# Nanobody variants against a PqqD family protein

The target is a PqqD family protein: MVSDPATIYPIRSEHVTWKALDGESVLLHLETGVYFSLNETGTAAWELFDGATPLAAVGEAICARFNVSAEQVRQDLFELTQTLQEEGLVEIHEDPATPPGTDRS

The starting nanobody, numbered sequentially along its chain, is: QVQLQESGGGLVQPGGSLRLSCAASGFTSSIYSMSWVRQAPGEGREWVSSIRVKSGKTYYDDSVKGRFTIARDNVKNTLYLLMDSLKSDDTAVYYCTTSTESPYRLTRFDVWGQGTQVTVSS

Predicted complex (target, then binder):
């Protein structure tokens, strides 16, 4: 099952500190000690990952700011968000009104 | 596959200068960015400066801006950190680190040198 970008809410991990550098950024995961950098578009997305902005709305903001196609932004943003989650830099929250499974397997 | 070796650290008085070097060897054509990160005793790592290999664009932490200069010799694949107006707070082990080209907007600092000690004391 693929999550709908209108229903997922990325939030920056509290275990990450970061600094903005002329529209790009450097991130440090405080638990692992691993450093990362984000380019301009990645930084713009990262700044909107406040847990209250669905990924679809982040995509719209990127399109408006950087004058890039909506299709390209959707693809790139999904890939970025997955990579950030895999590295522990963001958490992905869904609507709490949709309870986790009632699976009895 | 990429190996990094730092050098140029040492003991210097406040207000003094040092030049750190980081020689990169191995499969260096894949390097996307090169950076200096420092760590003082008992403290976490602190990013200092970065350079993007292709564009040459440079970035500095506010604490070193105006005093430190990052530069790269493309022919020798050597990264430099020119440190002027050194302060006791600059005392740390300085690490050179690189990241490889990423197809995504996120770039990981994957390769690290062993570090070189800089000590600023009167």
């Amino acid at each position: 099952m693929v999550s709908d970008p209108a229903t997922i809410y990325p939030i920056r991990s509290e275990h990450v500190t970061w600094k903005a550098l002329d529209g790009e950024s450097v991130l440090l995961h405080l638990e692992t000690g691993v450093y990362f950098s984000l380019n301009e578009t990645g930084t713009a997305a990262w700044e909107l990952f406040d847990g209250a902005t669905p990924l679809a709305a982040v995509g719209e903001a990127i399109c408006a700011r950087f004058n890039v196609s909506a299709e390209q932004v959707r693809q790139d943003l999904f890939e970025l968000t997955q990579t950030l989650q895999e590295e522990g830099l963001v958490e992905i929250h869904e609507d709490p009104a949709t309870p986790p499974g009632t699976d009895r397997s | 596959q990429v190996q990094l070796q730092e050098s140029g650290g040492g003991l210097v008085q406040p207000g003094g200068s040092l030049r750190l070097s980081c020689a990169a060897s191995g499969f260096t054509s894949s390097i996307y960015s090169m950076s200096w990160v420092r760590q003082a005793p008992g403290e976490g790592r602190e990013w200092v400066s970065s350079i993007r290999v292709k564009s040459g664009k440079t970035y500095y932490d506010d604490s070193v801006k105006g005093r430190f200069t990052i530069a790269r010799d493309n022919v020798k694949n050597t990264l430099y950190l020119l440190m002027d107006s050194l302060k006791s707070d600059d005392t740390a082990v300085y690490y050179c680190t690189t990241s490889t080209e990423s197809p995504y907007r996120l770039t990981r600092f994957d390769v690290w040198g062993q570090g070189t000690q800089v000590t600023v004391s009167s």

All structures and outcomes here are computed predictions, not measurements, and real binding may differ.

## Y104T

With Y104T, the binder is predicted to perform like the starting sequence, which remains the working design. Tyr104, in the binder's CDR3 loop, rests against Glu79 on a target helix. The threonine candidate cannot be placed reliably on the target, so its contacts are unknown. The level outcome suggests that an aromatic ring is not essential here.

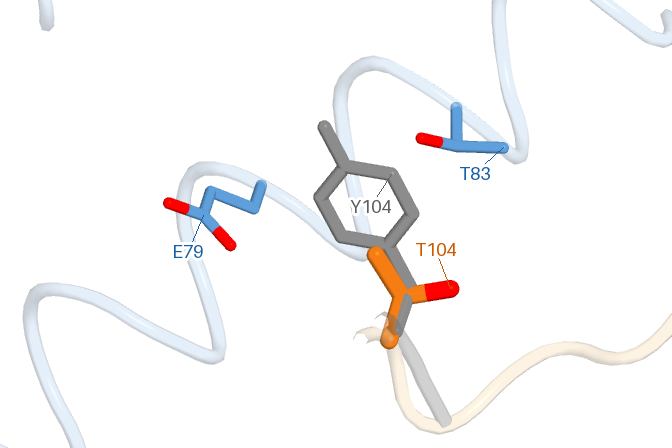
Y104T is shown with the old side chain in gray, the new one in orange, and target residues Glu79 and Thr83 in blue. Here and below, any dashes link polar atoms that lie close in one sampled model; the description keeps to bonds found in a majority of the models.

## R108L + F109G

For R108L + F109G, modelled binding is weaker than that of the working design. In CDR3, Arg108 lies against target Val34 and Phe36 and forms a salt bridge with Glu87. Its neighbor Phe109 contacts target Tyr35 and Phe36 and pairs backbones with Tyr35. The swaps remove a positive charge and an aromatic ring, and no dependable pose results. Either loss could be responsible.

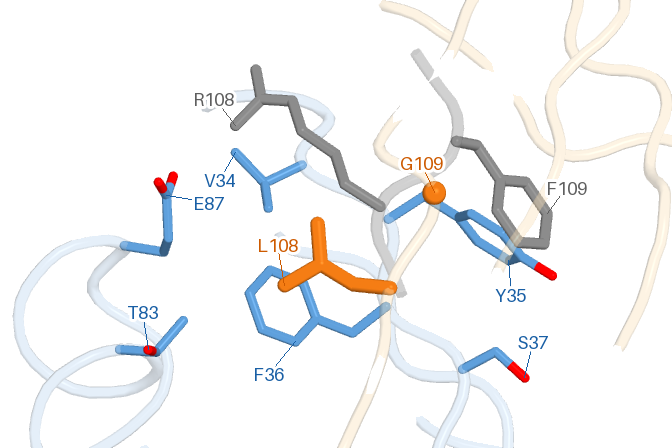
R108L + F109G is shown with target residues including Val34, Tyr35, Phe36 and Glu87.

## F109L

The F109L candidate's affinity is expected to fall below that of the working design. Leucine keeps the position hydrophobic and could in principle keep the backbone hydrogen bond to target Tyr35, although its placement is uncertain. A reasonable inference is that the binder's flat phenylalanine ring fits against target Tyr35 and Phe36 better than a branched aliphatic group does.

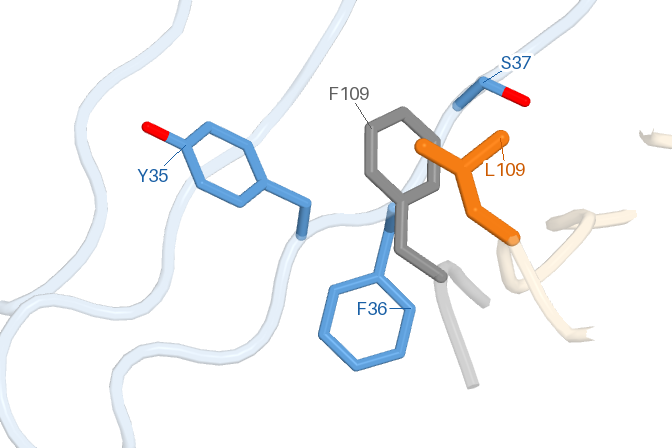
F109L is shown beside target Tyr35, Phe36 and Ser37.

## L106N

With L106N, the binder is predicted to underperform the working design. Leu106 in CDR3 sits among target Phe36, Leu38, Leu84 and Leu89, a hydrophobic patch where strand, helix and loop meet. No trustworthy contacts emerge for asparagine. It is close to leucine in size, so the likely problem is polarity: an amide would give up water here and find few hydrogen-bond partners among these side chains.

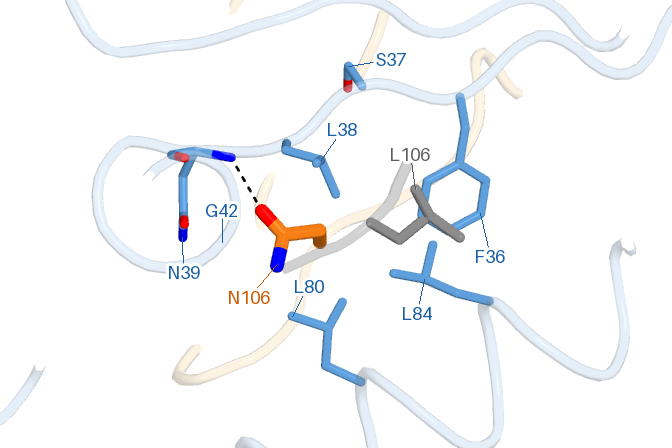
L106N is shown among target residues including Phe36, Leu38, Leu80 and Leu84.

## Y104V

For Y104V, computed binding is probably weaker than that of the working design. The swap replaces the binder's ring beside target Glu79 with a short nonpolar group, and the resulting pose is unresolved. Threonine has a similar shape and is tolerated, which may mean that a hydroxyl suits this acidic neighborhood, but the evidence is thin.

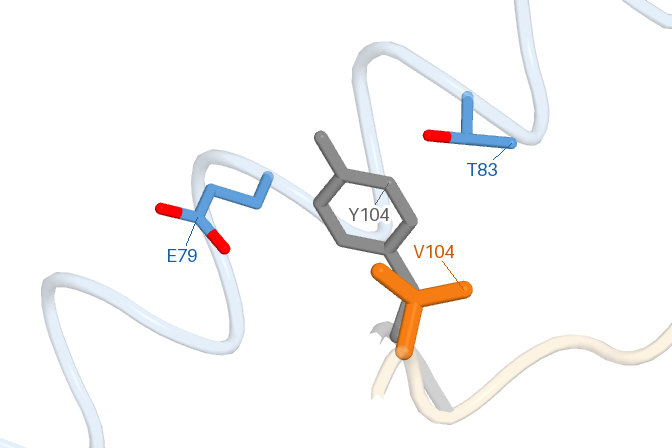
Y104V is shown next to target Glu79 and Thr83.

## F109M

The F109M candidate's predicted affinity drops below that of the working design. Methionine is flexible and hydrophobic, yet it yields no reliable arrangement to replace the packing of binder Phe109 on target Tyr35 and Phe36. Together with the leucine result, this suggests that the site favors an aromatic ring over hydrophobic bulk alone.

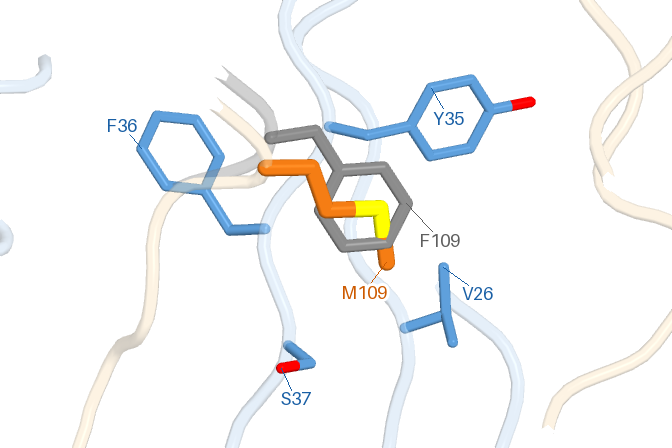
F109M is shown with target Val26, Tyr35, Phe36 and Ser37.

## Y104F + R108I

With Y104F + R108I, the binder is expected to do worse than the working design. The first swap takes the hydroxyl off the ring that meets target Glu79. The second removes the charge that pairs with target Glu87 and shortens the chain lying along Val34 and Phe36. The new contacts cannot be established, and the effects of the swaps cannot be separated.

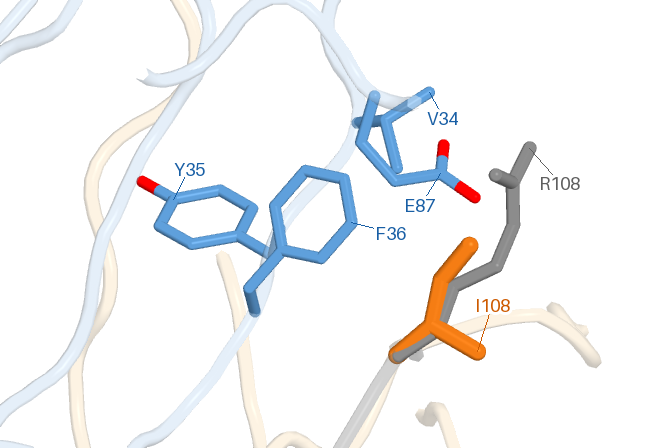
The R108I swap is shown with target Val34, Tyr35, Phe36 and Glu87.

## R105G

For R105G, predicted binding is stronger than that of the working design. Arg105 in CDR3 touches target Asn39, Thr41, Gly42, Asp76 and Leu80, with a hydrogen bond to Thr41 and a salt bridge to Asp76. Glycine retains only the backbone hydrogen bond to Asn39, while binder Leu106 gains contact with target Thr83.

A side chain with many contacts can evidently still be a burden. Glycine may relieve crowding or allow a backbone shape that seats the loop better. R105G enters the working design.

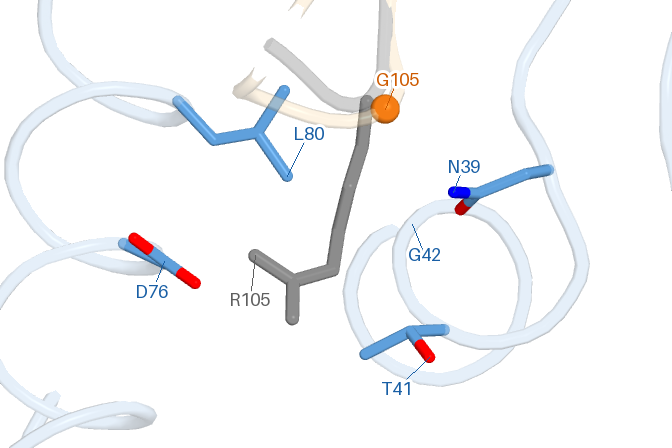
R105G is shown with target Asn39, Thr41, Gly42, Asp76 and Leu80.

## T107S

The T107S candidate's modelled affinity rises far above that of the working design. Thr107 in CDR3 pairs backbones with target Ser37 and makes a further hydrogen bond to it, whereas serine keeps just the backbone pairing. These contacts do not explain so large a gain. Possibly the loss of threonine's branching methyl group lets the loop lie more easily along the target strand. T107S is carried forward with R105G.

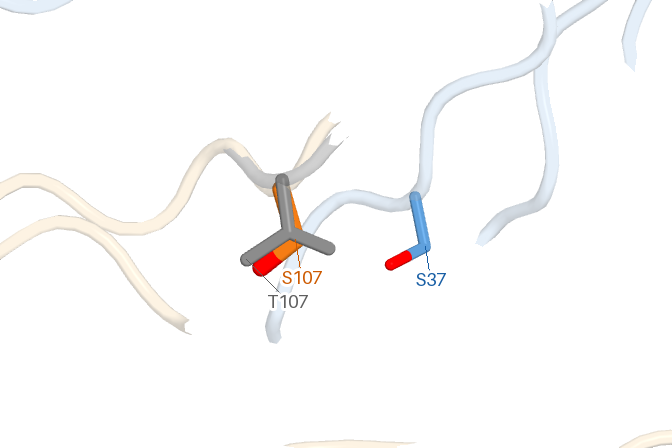
T107S is shown opposite target Ser37.

## P103R + R108H

With P103R + R108H, the binder is predicted to fall short of the working design. Neither proline nor arginine at CDR3 position 103 holds a lasting contact with the target. Binder His108 still meets target Val34 and Phe36 but lacks arginine's salt bridge to Glu87. That loss may matter, although replacing a rigid proline could also loosen the loop.

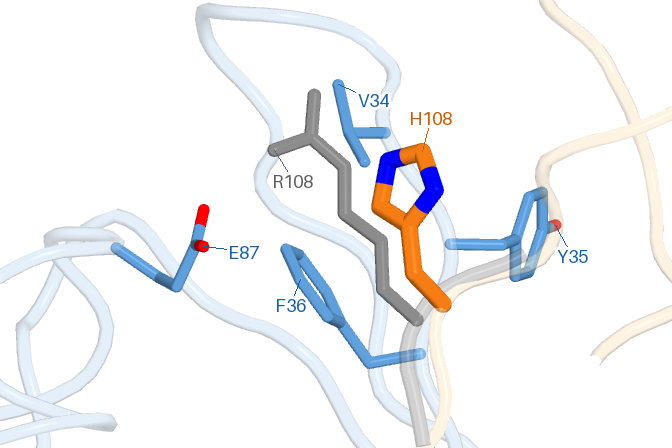
The R108H swap is shown beside target Val34, Tyr35, Phe36 and Glu87.

## S99F + G105N

For S99F + G105N, computed binding is far weaker than that of the working design. Binder Ser99, near the start of CDR3, has no consistent target contact, while Gly105 bonds through its backbone to target Asn39. Both swaps add bulk, and the candidate has no convincing pose. A disturbed loop shape is plausible, but the cost cannot be assigned to either swap from this candidate.

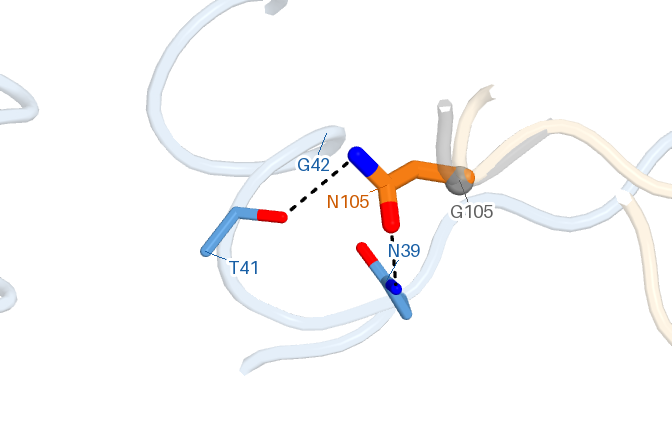
The G105N swap is shown with target Asn39, Thr41 and Gly42.

## Y59N

The Y59N candidate's affinity is expected to stay level with that of the working design. Tyr59 in CDR2 leans on target Leu21, and asparagine preserves that contact. Nearby, binder Lys57 gains a hydrogen bond to the backbone of target Asp22 and a salt bridge with Glu24. These may offset the smaller side chain, or the ring may simply contribute little. The working design keeps Tyr59.

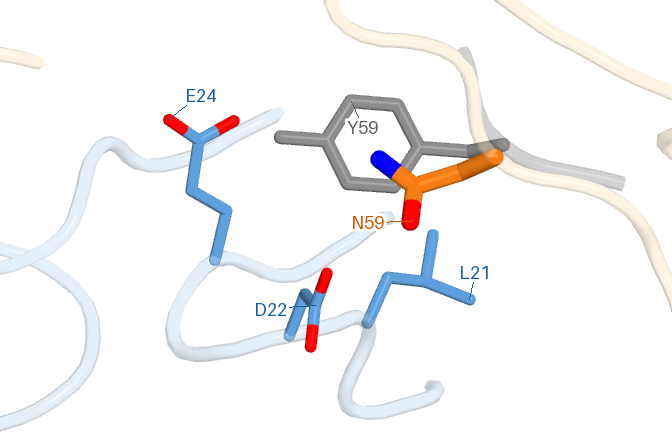
Y59N is shown near target Leu21, Asp22 and Glu24.

## S99L + G105V

With S99L + G105V, the binder is predicted to perform far worse than the working design. Leucine replaces a serine that does not steadily engage the target, and valine restricts the backbone where binder Gly105 bonds to target Asn39. The complex is too uncertain to give new contacts. As with S99F + G105N, one or both positions appear to need a small residue.

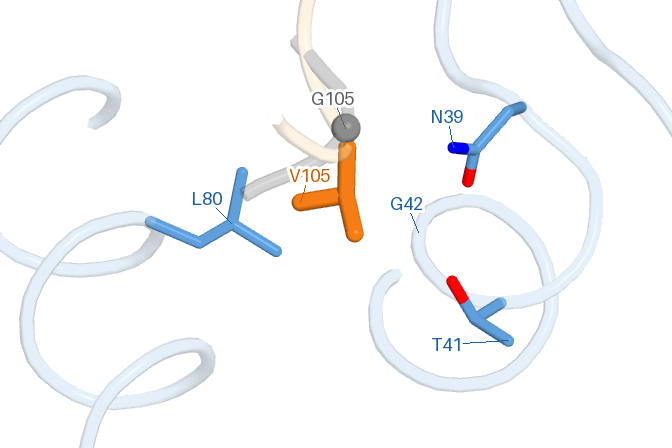
The G105V swap is shown with target Asn39, Thr41, Gly42 and Leu80.

## R52N + L106Y

For R52N + L106Y, modelled binding is much weaker than that of the working design. In CDR2, Asn52 loses the salt bridge that arginine makes with target Glu24. In CDR3, Tyr106 keeps leucine's contacts with target Phe36, Leu38 and Leu84 and also reaches Leu80 and Thr83. Meanwhile, binder Tyr104 leaves target Glu79 for Thr41 and Gly42 and pairs backbones with Asn39.

This rearrangement suggests that the larger ring displaces the loop, but the missing salt bridge could equally account for the decline.

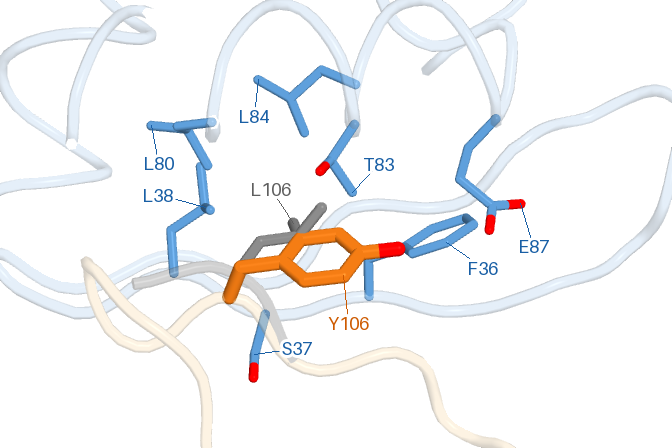
The L106Y swap is shown among target residues including Phe36, Leu38, Leu80, Thr83 and Leu84.

## G105N

The G105N candidate's predicted affinity sinks below that of the working design. Binder Asn105 keeps the backbone bond to target Asn39 and adds packing and another hydrogen bond with that residue. As with arginine, the extra contacts do not make up for the absence of glycine, perhaps because the loop needs its small size or backbone freedom. The decline is milder than for S99F + G105N, implying that S99F has its own cost.

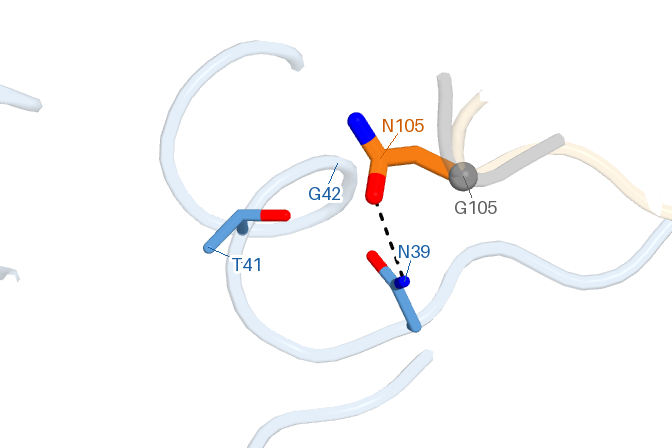
G105N is shown beside target Asn39, Thr41 and Gly42.

## S99I

With S99I, the binder is expected to trail the working design by a wide margin. Binder Ser99 has no persistent target contact, and isoleucine only grazes target Ser37, so direct contacts offer little explanation. Phenylalanine, leucine and isoleucine at this position all appear in candidates with large predicted losses. Serine may support a CDR3 conformation that bulky hydrophobic groups disrupt.

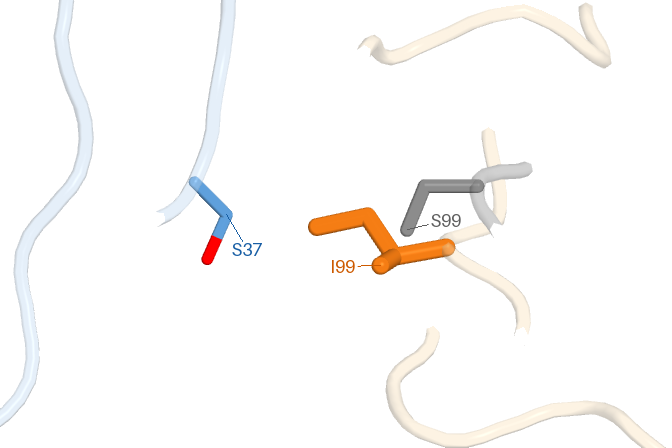
S99I is shown with target Ser37.

## Y104T + S107N

For Y104T + S107N, computed binding is stronger than that of the working design. Binder Thr104 rests on target Glu79 and Leu80, as tyrosine does before the swap, and Asn107 maintains the backbone pairing with target Ser37. The unchanged contacts leave the gain unexplained. Y104T alone is neutral in the starting sequence, but the loop now differs at other positions, so S107N cannot take sole credit. Both swaps join the working design.

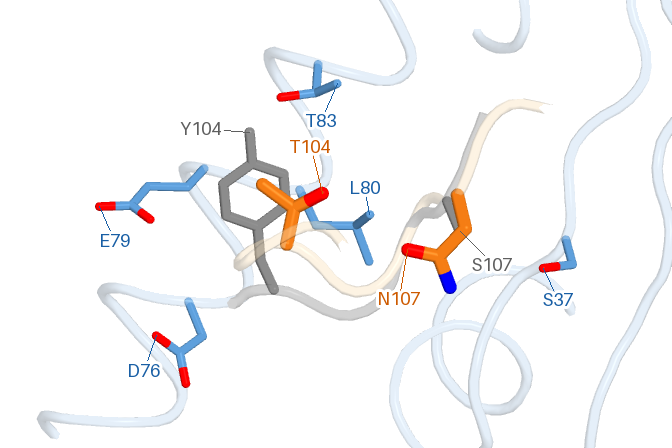
Y104T + S107N is shown with target Ser37, Asp76, Glu79, Leu80 and Thr83.

## G105L

The G105L candidate's modelled affinity falls far below that of the working design. Leucine presses against target Thr41, Gly42 and Leu80 but loses glycine's backbone bond to Asn39. Binder Thr104 also comes away from target Glu79 and Leu80, while Val37 in the binder's framework gains contact with target Tyr35. The added bulk seems to push this part of CDR3 out of position.

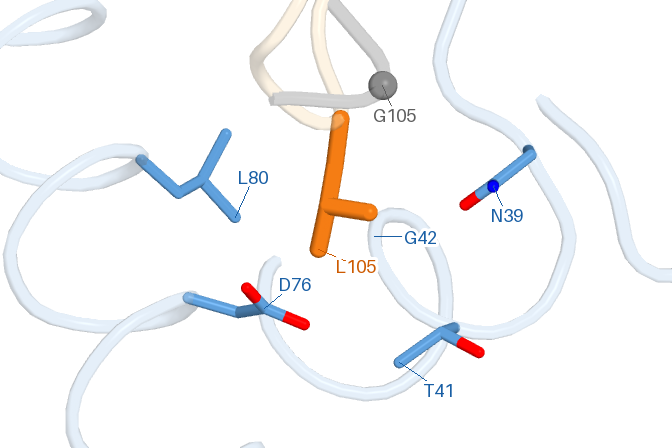
G105L is shown among target Asn39, Thr41, Gly42, Asp76 and Leu80.

## R108N

With R108N, the binder is predicted to underperform the working design. Binder Arg108 spans target Val34 and Phe36, whereas the shorter asparagine reaches only Phe36. The working design shows no salt bridge to target Glu87 at this stage, which suggests that part of arginine's value lies in its long chain packing across the strand.

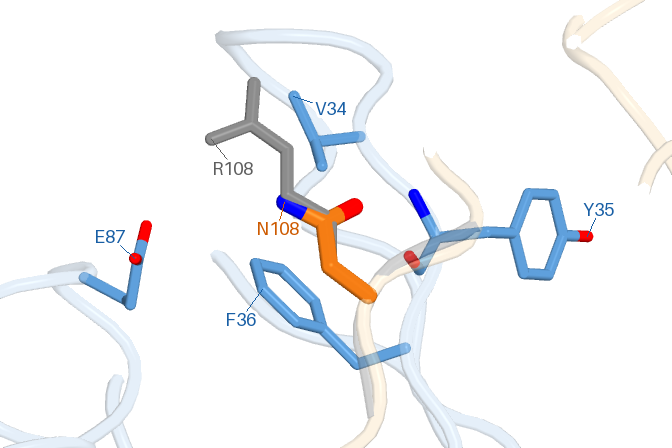
R108N is shown next to target Val34, Tyr35, Phe36 and Glu87.

## Final design

The best design overall carries Y104T + R105G + T107N, with position 107 reached by way of serine. It is predicted to bind far better than the starting nanobody, and its interface is modelled with confidence.

Its sequence is: QVQLQESGGGLVQPGGSLRLSCAASGFTSSIYSMSWVRQAPGEGREWVSSIRVKSGKTYYDDSVKGRFTIARDNVKNTLYLLMDSLKSDDTAVYYCTTSTESPTGLNRFDVWGQGTQVTVSS

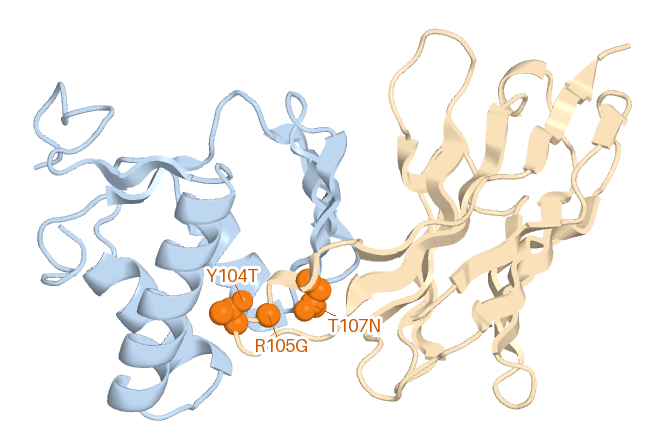
The whole final complex is shown with the target in pale blue, the binder in pale orange, and the side chains that differ from the start as orange spheres.

## What the target favors in a binder

The predictions favor a CDR3 that runs alongside the target's strand, with binder positions 105, 107 and 109 making backbone hydrogen bonds to target Asn39, Ser37 and Tyr35, respectively. Glycine is preferred at 105 over arginine, asparagine and leucine, despite their additional contacts. At 107, serine does far better than threonine, and asparagine does well together with Thr104, so a small polar residue without branching next to the backbone appears to suit. Position 104 accepts tyrosine or threonine against the target helix.

The favored packing residues are leucine at 106 for the hydrophobic patch around target Phe36, Leu38 and Leu84, a long arginine at 108 across Val34 and Phe36, and an aromatic phenylalanine at 109 against Tyr35 and Phe36. Outside CDR3, binder Arg45, Trp47 and Trp112 engage target Tyr35, and binder Arg52, Lys57 and Asp61 form salt bridges with target Glu24, Asp22 and Lys19, respectively, although no candidate isolates their contributions. Binder position 59 tolerates either tyrosine or asparagine.

The predictions argue against bulky hydrophobic residues at binder position 99, added side chains at 105, a polar amide at 106, a shortened chain at 108 and loss of the ring at 109.